The target was an isoprenylcysteine carboxylmethyltransferase family protein from Actinomycetes.

Target sequence: MRASVRSTSTRVLLVFPAIVTAEQAAARRRLRLRWTPLLVAGYLAYRLSGKYRLPRAGGPPGMSQGMPEKIVEEGPYALTRNPMYLGHLVFLTGLTLTTRSPLAAGIAGYHLSWFRERVRRDEQRLRDRFGDAYGDYCARVPRWLPGTPAR

Starting nanobody, numbered sequentially rather than by an antibody scheme: ELQLVESGGGLVQAGGSLTVSCAASGFTDNIGASGWSRQAPGKERELVAGINSDGSTYYADTVKGRFTISRDNAKNTLYLQMNSLKPEDTAMYYCARRVLPPDGYPFYETYWGQGTQVTVSG

All structures and effects on binding here are a model's predictions, presumably reasonable but not measured.

Round 1 made the change T110D in CDR3, and predicted binding was improved. The binder's Thr110 had made no lasting contact, whereas Asp110 rested against target Pro61. The binder's Ala33 and Leu47 also came onto target Pro60, and its Trp112 onto target Pro61. The aspartate formed no salt bridge with the target, so the benefit probably lay in a better seating of this proline-containing loop. The variant became the incumbent, the design on which further changes were made.

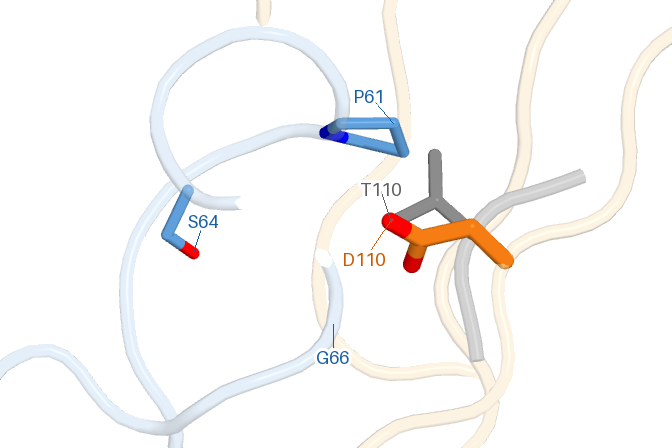
T110D beside target Pro61, Ser64 and Gly66, with the old side chain in gray, the new one in orange and target residues in blue. Here and below, any dashes link polar atoms that lie close in one sampled model; some don't hold up in repeat predictions, and the text doesn't count them.

In round 2, F27L+F107D ranked far worse than the incumbent and was dropped. Phe27 in CDR1 had no consistent partner, but Phe107 in CDR3 had lain against target Arg125 and Leu126. The variant could not be placed reliably on the target. Putting a short, charged side chain where an aromatic ring had covered a leucine was a plausible cause, although the two changes were not separated.

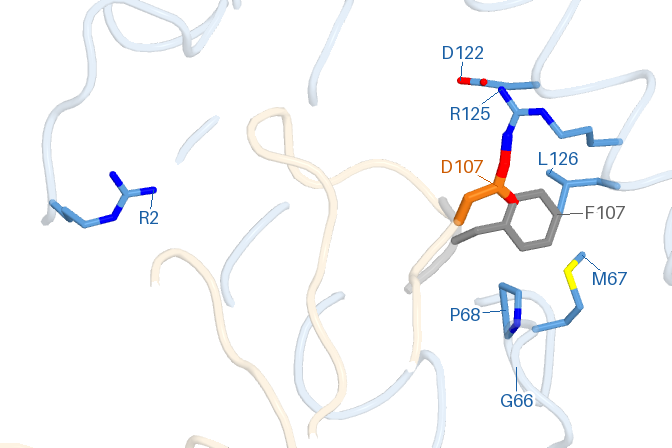
F107D among target residues including Met67, Pro68, Arg125 and Leu126.

Round 3 tried G32A in CDR1, which left predicted binding essentially unchanged. The binder's Gly32 had only grazed target Leu54, and the methyl group of alanine made this a fuller contact. That small gain in nonpolar packing was apparently too little to matter, and the incumbent kept its glycine.

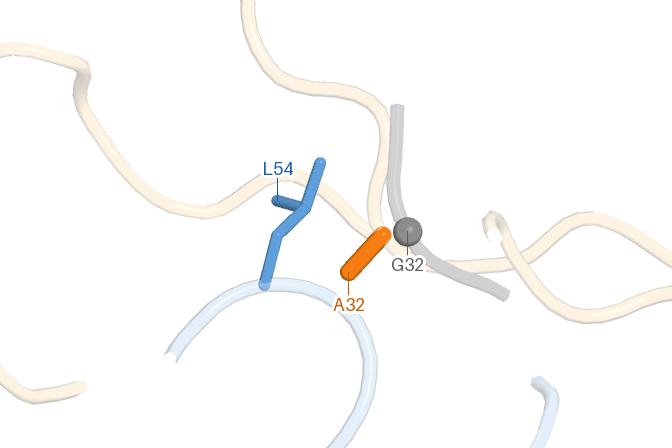
G32A next to target Leu54.

F27R, in round 4, ranked about level with the incumbent and was not kept. Where the binder's phenylalanine had lacked a stable contact, arginine just brushed target Arg6, while binder Leu100 lost its contact with target Ala57. That a positive charge could replace an aromatic ring, even near another arginine, suggested that position 27 lay at the edge of the interface and contributed little.

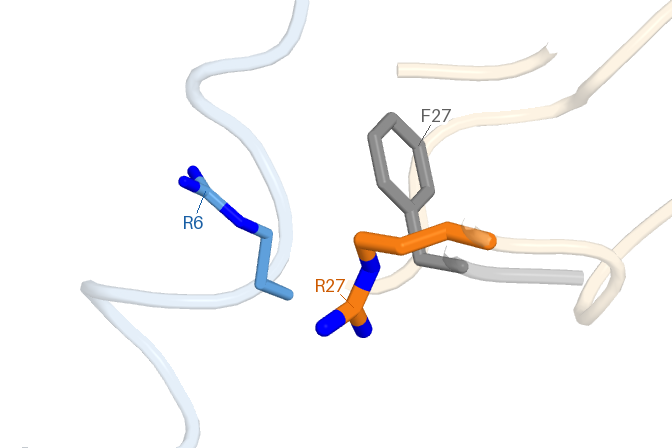
F27R with target Arg6.

Round 5 introduced A96K at the base of CDR3, and the predicted effect was strongly negative. The binder's Ala96 had sat against target Pro61, and with lysine there the model found no dependable arrangement of the complex. A space that suited a methyl group probably could not hold a long side chain whose charged tip needs water or a partner. Ala96 stayed.

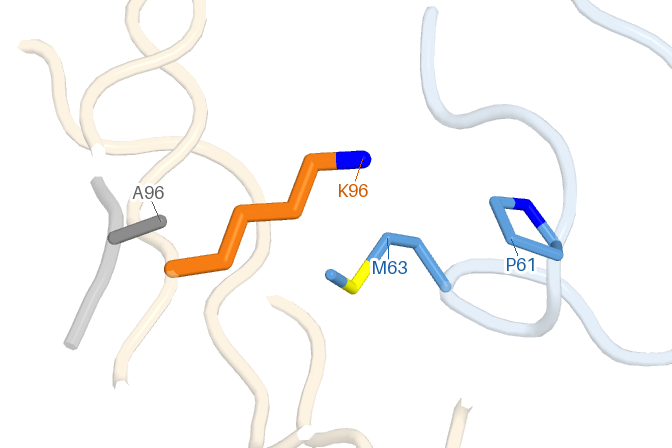
A96K near target Pro61 and Met63.

With N52I in round 6, the design ranked better. Asn52 in CDR2 had formed a hydrogen bond to the backbone of target Pro55, and isoleucine exchanged that bond for packing against the same residue. An exposed hydrogen bond often earns little because water can supply one too, so covering the nonpolar proline may have been worth more. The incumbent now carried T110D+N52I.

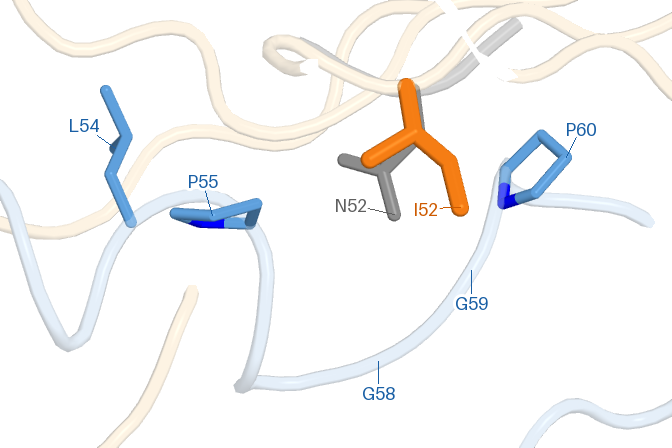
N52I alongside target Leu54, Pro55, Gly58, Gly59 and Pro60.

Round 7 combined L100V+P102T in CDR3, with a neutral predicted effect. The binder's Leu100 had reached target Arg53, Leu54 and Ala57, but the shorter valine reached only Leu54. Binder Thr102 kept the proline's backbone hydrogen bond to target Tyr46 and added one to target Ser9. Target Gly59 traded binder Ala33 for Ile52, and target Glu69 lost binder Phe107. Gains and losses may have cancelled, or neither may have mattered much. The incumbent stood.

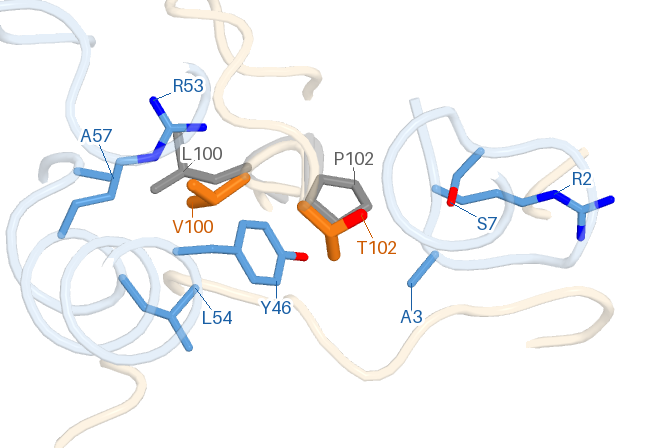
L100V+P102T with target residues including Tyr46, Arg53, Leu54 and Ala57.

Predicted binding was reduced by F27H+Y105W in round 8. The binder's Phe27 had only skimmed target Arg2, whereas His27 lay against target Arg6 and hydrogen-bonded to it. In CDR3, Trp105 preserved the tyrosine's backbone bond to target Arg53 and its packing with target Arg118 and Asp122, but the hydrogen bond to target Arg125 gave way to simple contact. Binder Ala33 and Phe107 also parted from target Gly59 and Glu69, respectively. Loss of the tyrosine hydroxyl was a reasonable suspect, though neither change was tested alone. Both were discarded.

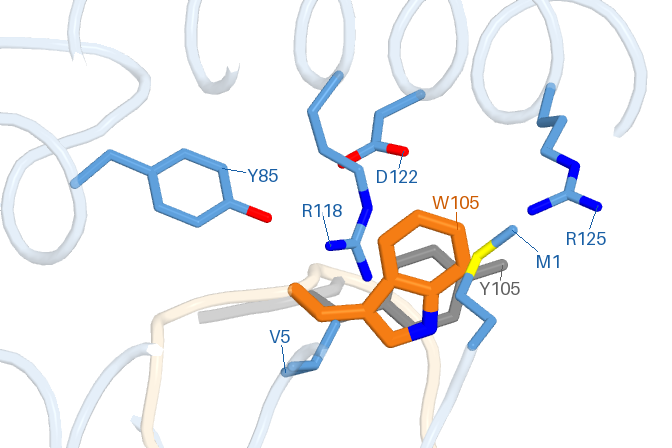
Y105W amid target residues including Tyr85, Arg118, Asp122 and Arg125.

Round 9 repeated G32A, now with Ile52 present, and it ranked about the same as the incumbent. Binder Gly32 had lightly touched target Leu54 and Pro55. Alanine settled against Leu54, while binder Phe107 slipped off target Glu69. A methyl group at this position thus offered no evident benefit in either background, and it was not adopted.

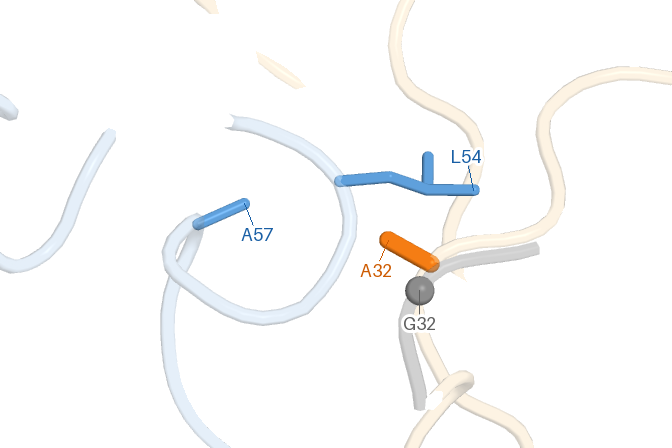
G32A with target Leu54 and Ala57.

In round 10, D103W+Y108R in CDR3 sharply reduced predicted binding. The binder's Asp103 had touched target Val5 and formed a salt bridge with target Arg118. Tryptophan instead leaned on target Thr8, Tyr85 and Arg118, with no charge to offer. Binder Tyr108 had rested on target Glu69, and Arg108 added a salt bridge to it, packing with target Ala57 and hydrogen bonds to the target backbone at Ala57 and Lys70. However, it also came close to the like charge of target Arg129.

Elsewhere, the backbone bonds from binder Pro102 to target Tyr46 and from binder Gly104 to target Arg53 disappeared, as did the contact of binder Ser53 with target Leu54. The new interactions seemed to come at the cost of displacing the CDR3 tip, and the pair was rejected.

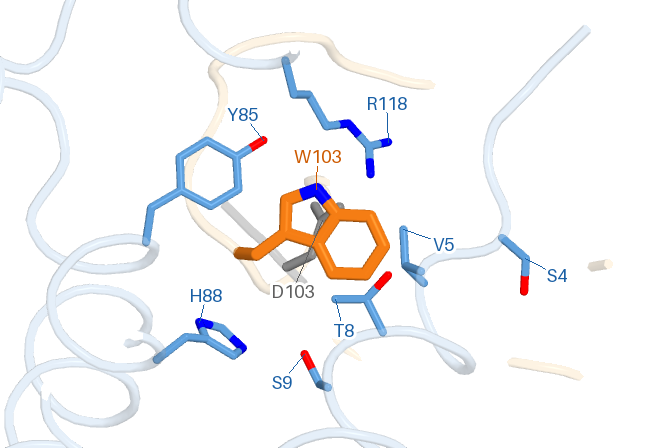
D103W with target residues including Val5, Thr8, Tyr85 and Arg118.

Round 11 tested F107M, and predicted binding was about unchanged. The binder's Phe107 had contacted target Glu69, Arg125, Leu126 and Arg129. Methionine kept only Arg129, while binder Pro101 gained a contact with target Val5. A flexible hydrophobic side chain could apparently stand in for the ring despite touching less of the target, but the incumbent retained phenylalanine.

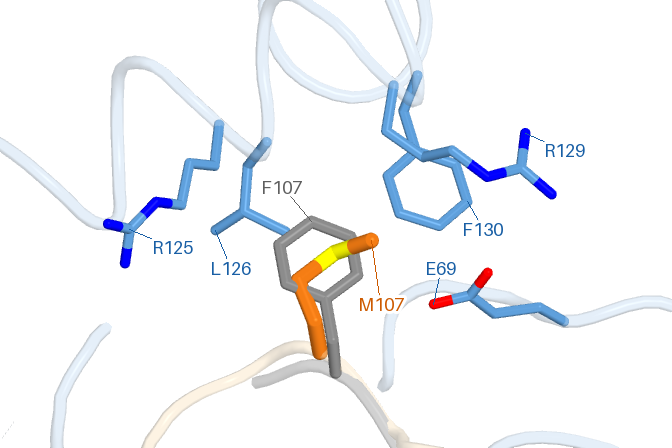
F107M beside target Glu69, Arg125, Leu126, Arg129 and Phe130.

D110W followed in round 12 and had a large negative predicted effect. Like the aspartate, binder Trp110 lay against target Pro61, but binder Ala96 lost its own contact with that proline. Binder Ala33 also left target Gly59, and binder Phe107 left target Glu69. The bulky indole may have wedged the target loop away from its other partners, so merely touching Pro61 was not enough. Asp110 remained.

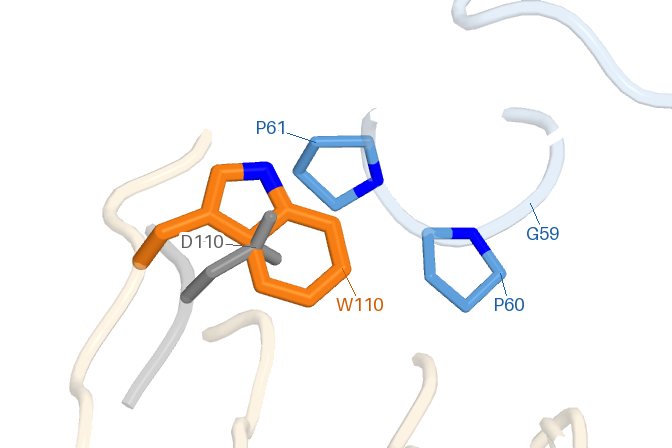
D110W next to target Gly59, Pro60 and Pro61.

The change in round 13 was F107P, which ranked far worse and was set aside. Proline still touched target Arg125 and Leu126, though no longer Glu69 or Arg129. Nearby, binder Tyr105 lost its backbone bond to target Arg53, its packing with target Asp122 and its hydrogen bond to target Arg125, bonding instead to the backbone of target Val72. Binder Asp103 picked up target Thr8. Proline restricts the backbone and lacks an amide hydrogen, so it probably reshaped CDR3 and pulled Tyr105 out of place.

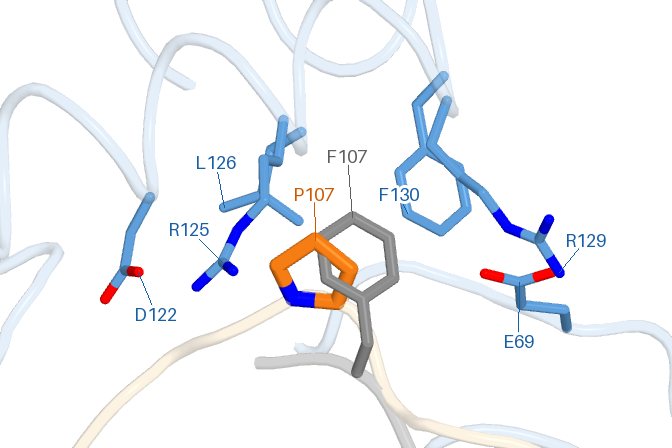
F107P with target residues including Asp122, Arg125, Leu126 and Arg129.

Round 14 paired F27D+D103F, and predicted binding was greatly reduced. The binder's Phe27 had made only a glancing contact with target Arg2, while its Asp103 had touched target Val5 and paired with the charge of target Arg118. The variant gave no trustworthy complex from which to read new contacts. Removal of the salt bridge was the likelier cause, as in round 10, but a second change accompanied it both times. The incumbent was kept.

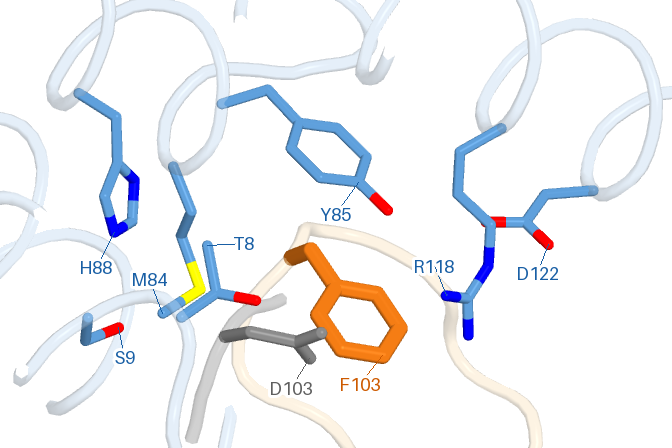
D103F among target residues including Met84, Tyr85, His88 and Arg118.

A33G+F107H, in round 15, ranked much worse. Without its methyl group, residue 33 in CDR1 went from packing against target Gly59 and Pro60 to hardly reaching them. Binder His107 kept only a faint touch on target Arg125 from the phenylalanine's broad patch. Binder Tyr105 lost its hydrogen bond to that arginine, and binder Pro106 came off target Asp122. New contacts from binder Leu47, Asp103 and Tyr105 to target Gly62, Tyr85 and Leu126, respectively, did not compensate. Thinner nonpolar packing at either changed site could have been responsible, and neither change was carried forward.

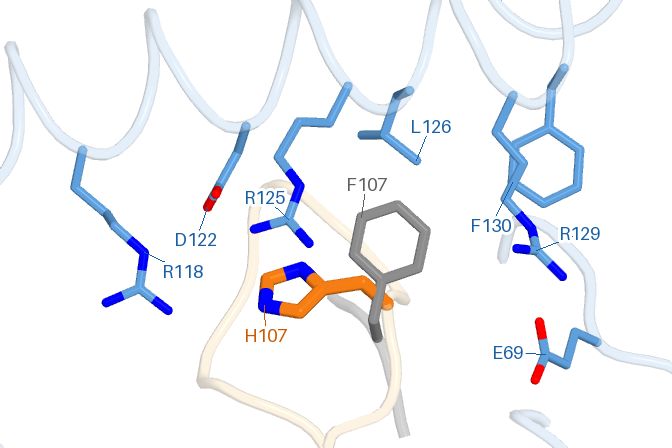
F107H near target residues including Glu69, Arg125, Leu126 and Arg129.

Round 16 made D29Y+G32S in CDR1, and the predicted effect was positive. The binder's Asp29 had scarcely reached target Leu54, whereas Tyr29 lay against target Arg6, a common pairing of aromatic ring and arginine. Binder Ser32 replaced glycine's light contacts by packing against target Leu54 and hydrogen-bonding to its backbone, which alanine's side chain could not do. Binder Ile52 gained target Gly59 and Pro60, and binder Arg98 bonded to the backbone of target Ala57, although binder Phe107 lost target Glu69. Either change or both could have supplied the gain, and both entered the incumbent.

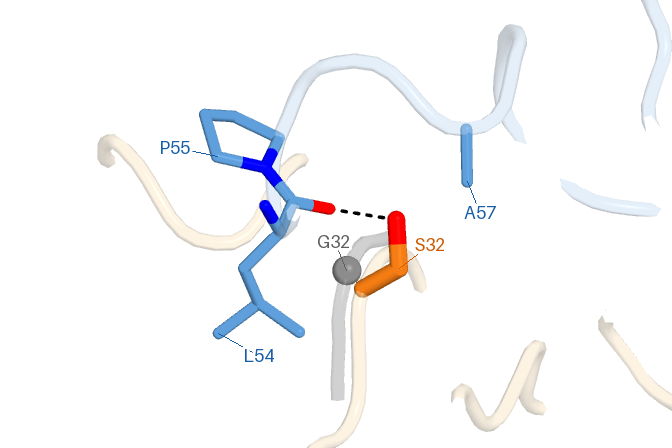
G32S alongside target Leu54, Pro55 and Ala57.

The best design overall carried D29Y+G32S+N52I+T110D. It ranked far better than the start, and its interface was predicted with confidence.

Final sequence: ELQLVESGGGLVQAGGSLTVSCAASGFTYNISASGWSRQAPGKERELVAGIISDGSTYYADTVKGRFTISRDNAKNTLYLQMNSLKPEDTAMYYCARRVLPPDGYPFYEDYWGQGTQVTVSG

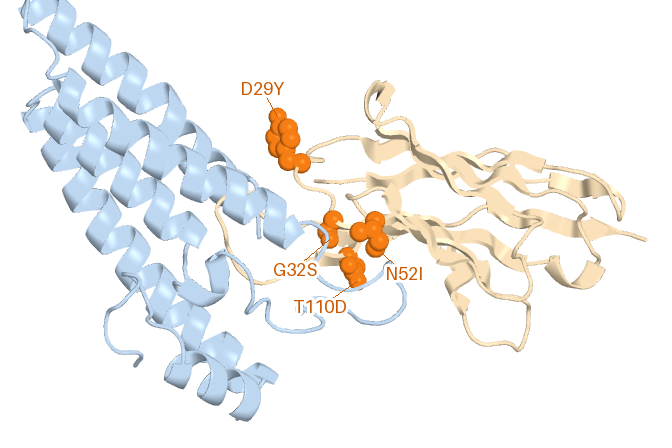
The whole final complex, with the target in pale blue, the binder in pale orange and side chains that differ from the start as orange spheres.

The predictions favored a binder that fitted closely around the target stretch from Leu54 to Gly62. This meant a small Ala96 and a compact Asp110 against target Pro61, and a hydrophobic Ile52 over target Pro55, Gly59 and Pro60. In CDR1, an aromatic Tyr29 at target Arg6 and a small, hydrogen-bonding Ser32 at target Leu54 were favored as a pair.

Against the target's helices, the preferred designs preserved the backbone hydrogen bonds from CDR3 to target Tyr46 and Arg53. They also kept an acidic Asp103 facing target Arg118 and Tyr105 bonded to target Arg125, though the evidence for both came from paired changes. Binder position 107 did best with a sizeable hydrophobic residue, phenylalanine or methionine, while position 27 tolerated arginine.

The clearest things to avoid in the binder were lysine at 96, tryptophan at 110 and proline at 107. With less certainty, the predictions also disfavored aromatic residues at 103, polar ones at 107 and glycine at 33. Added contacts were no guarantee of a better ranking, especially when the CDR3 backbone lost its bonds to the target.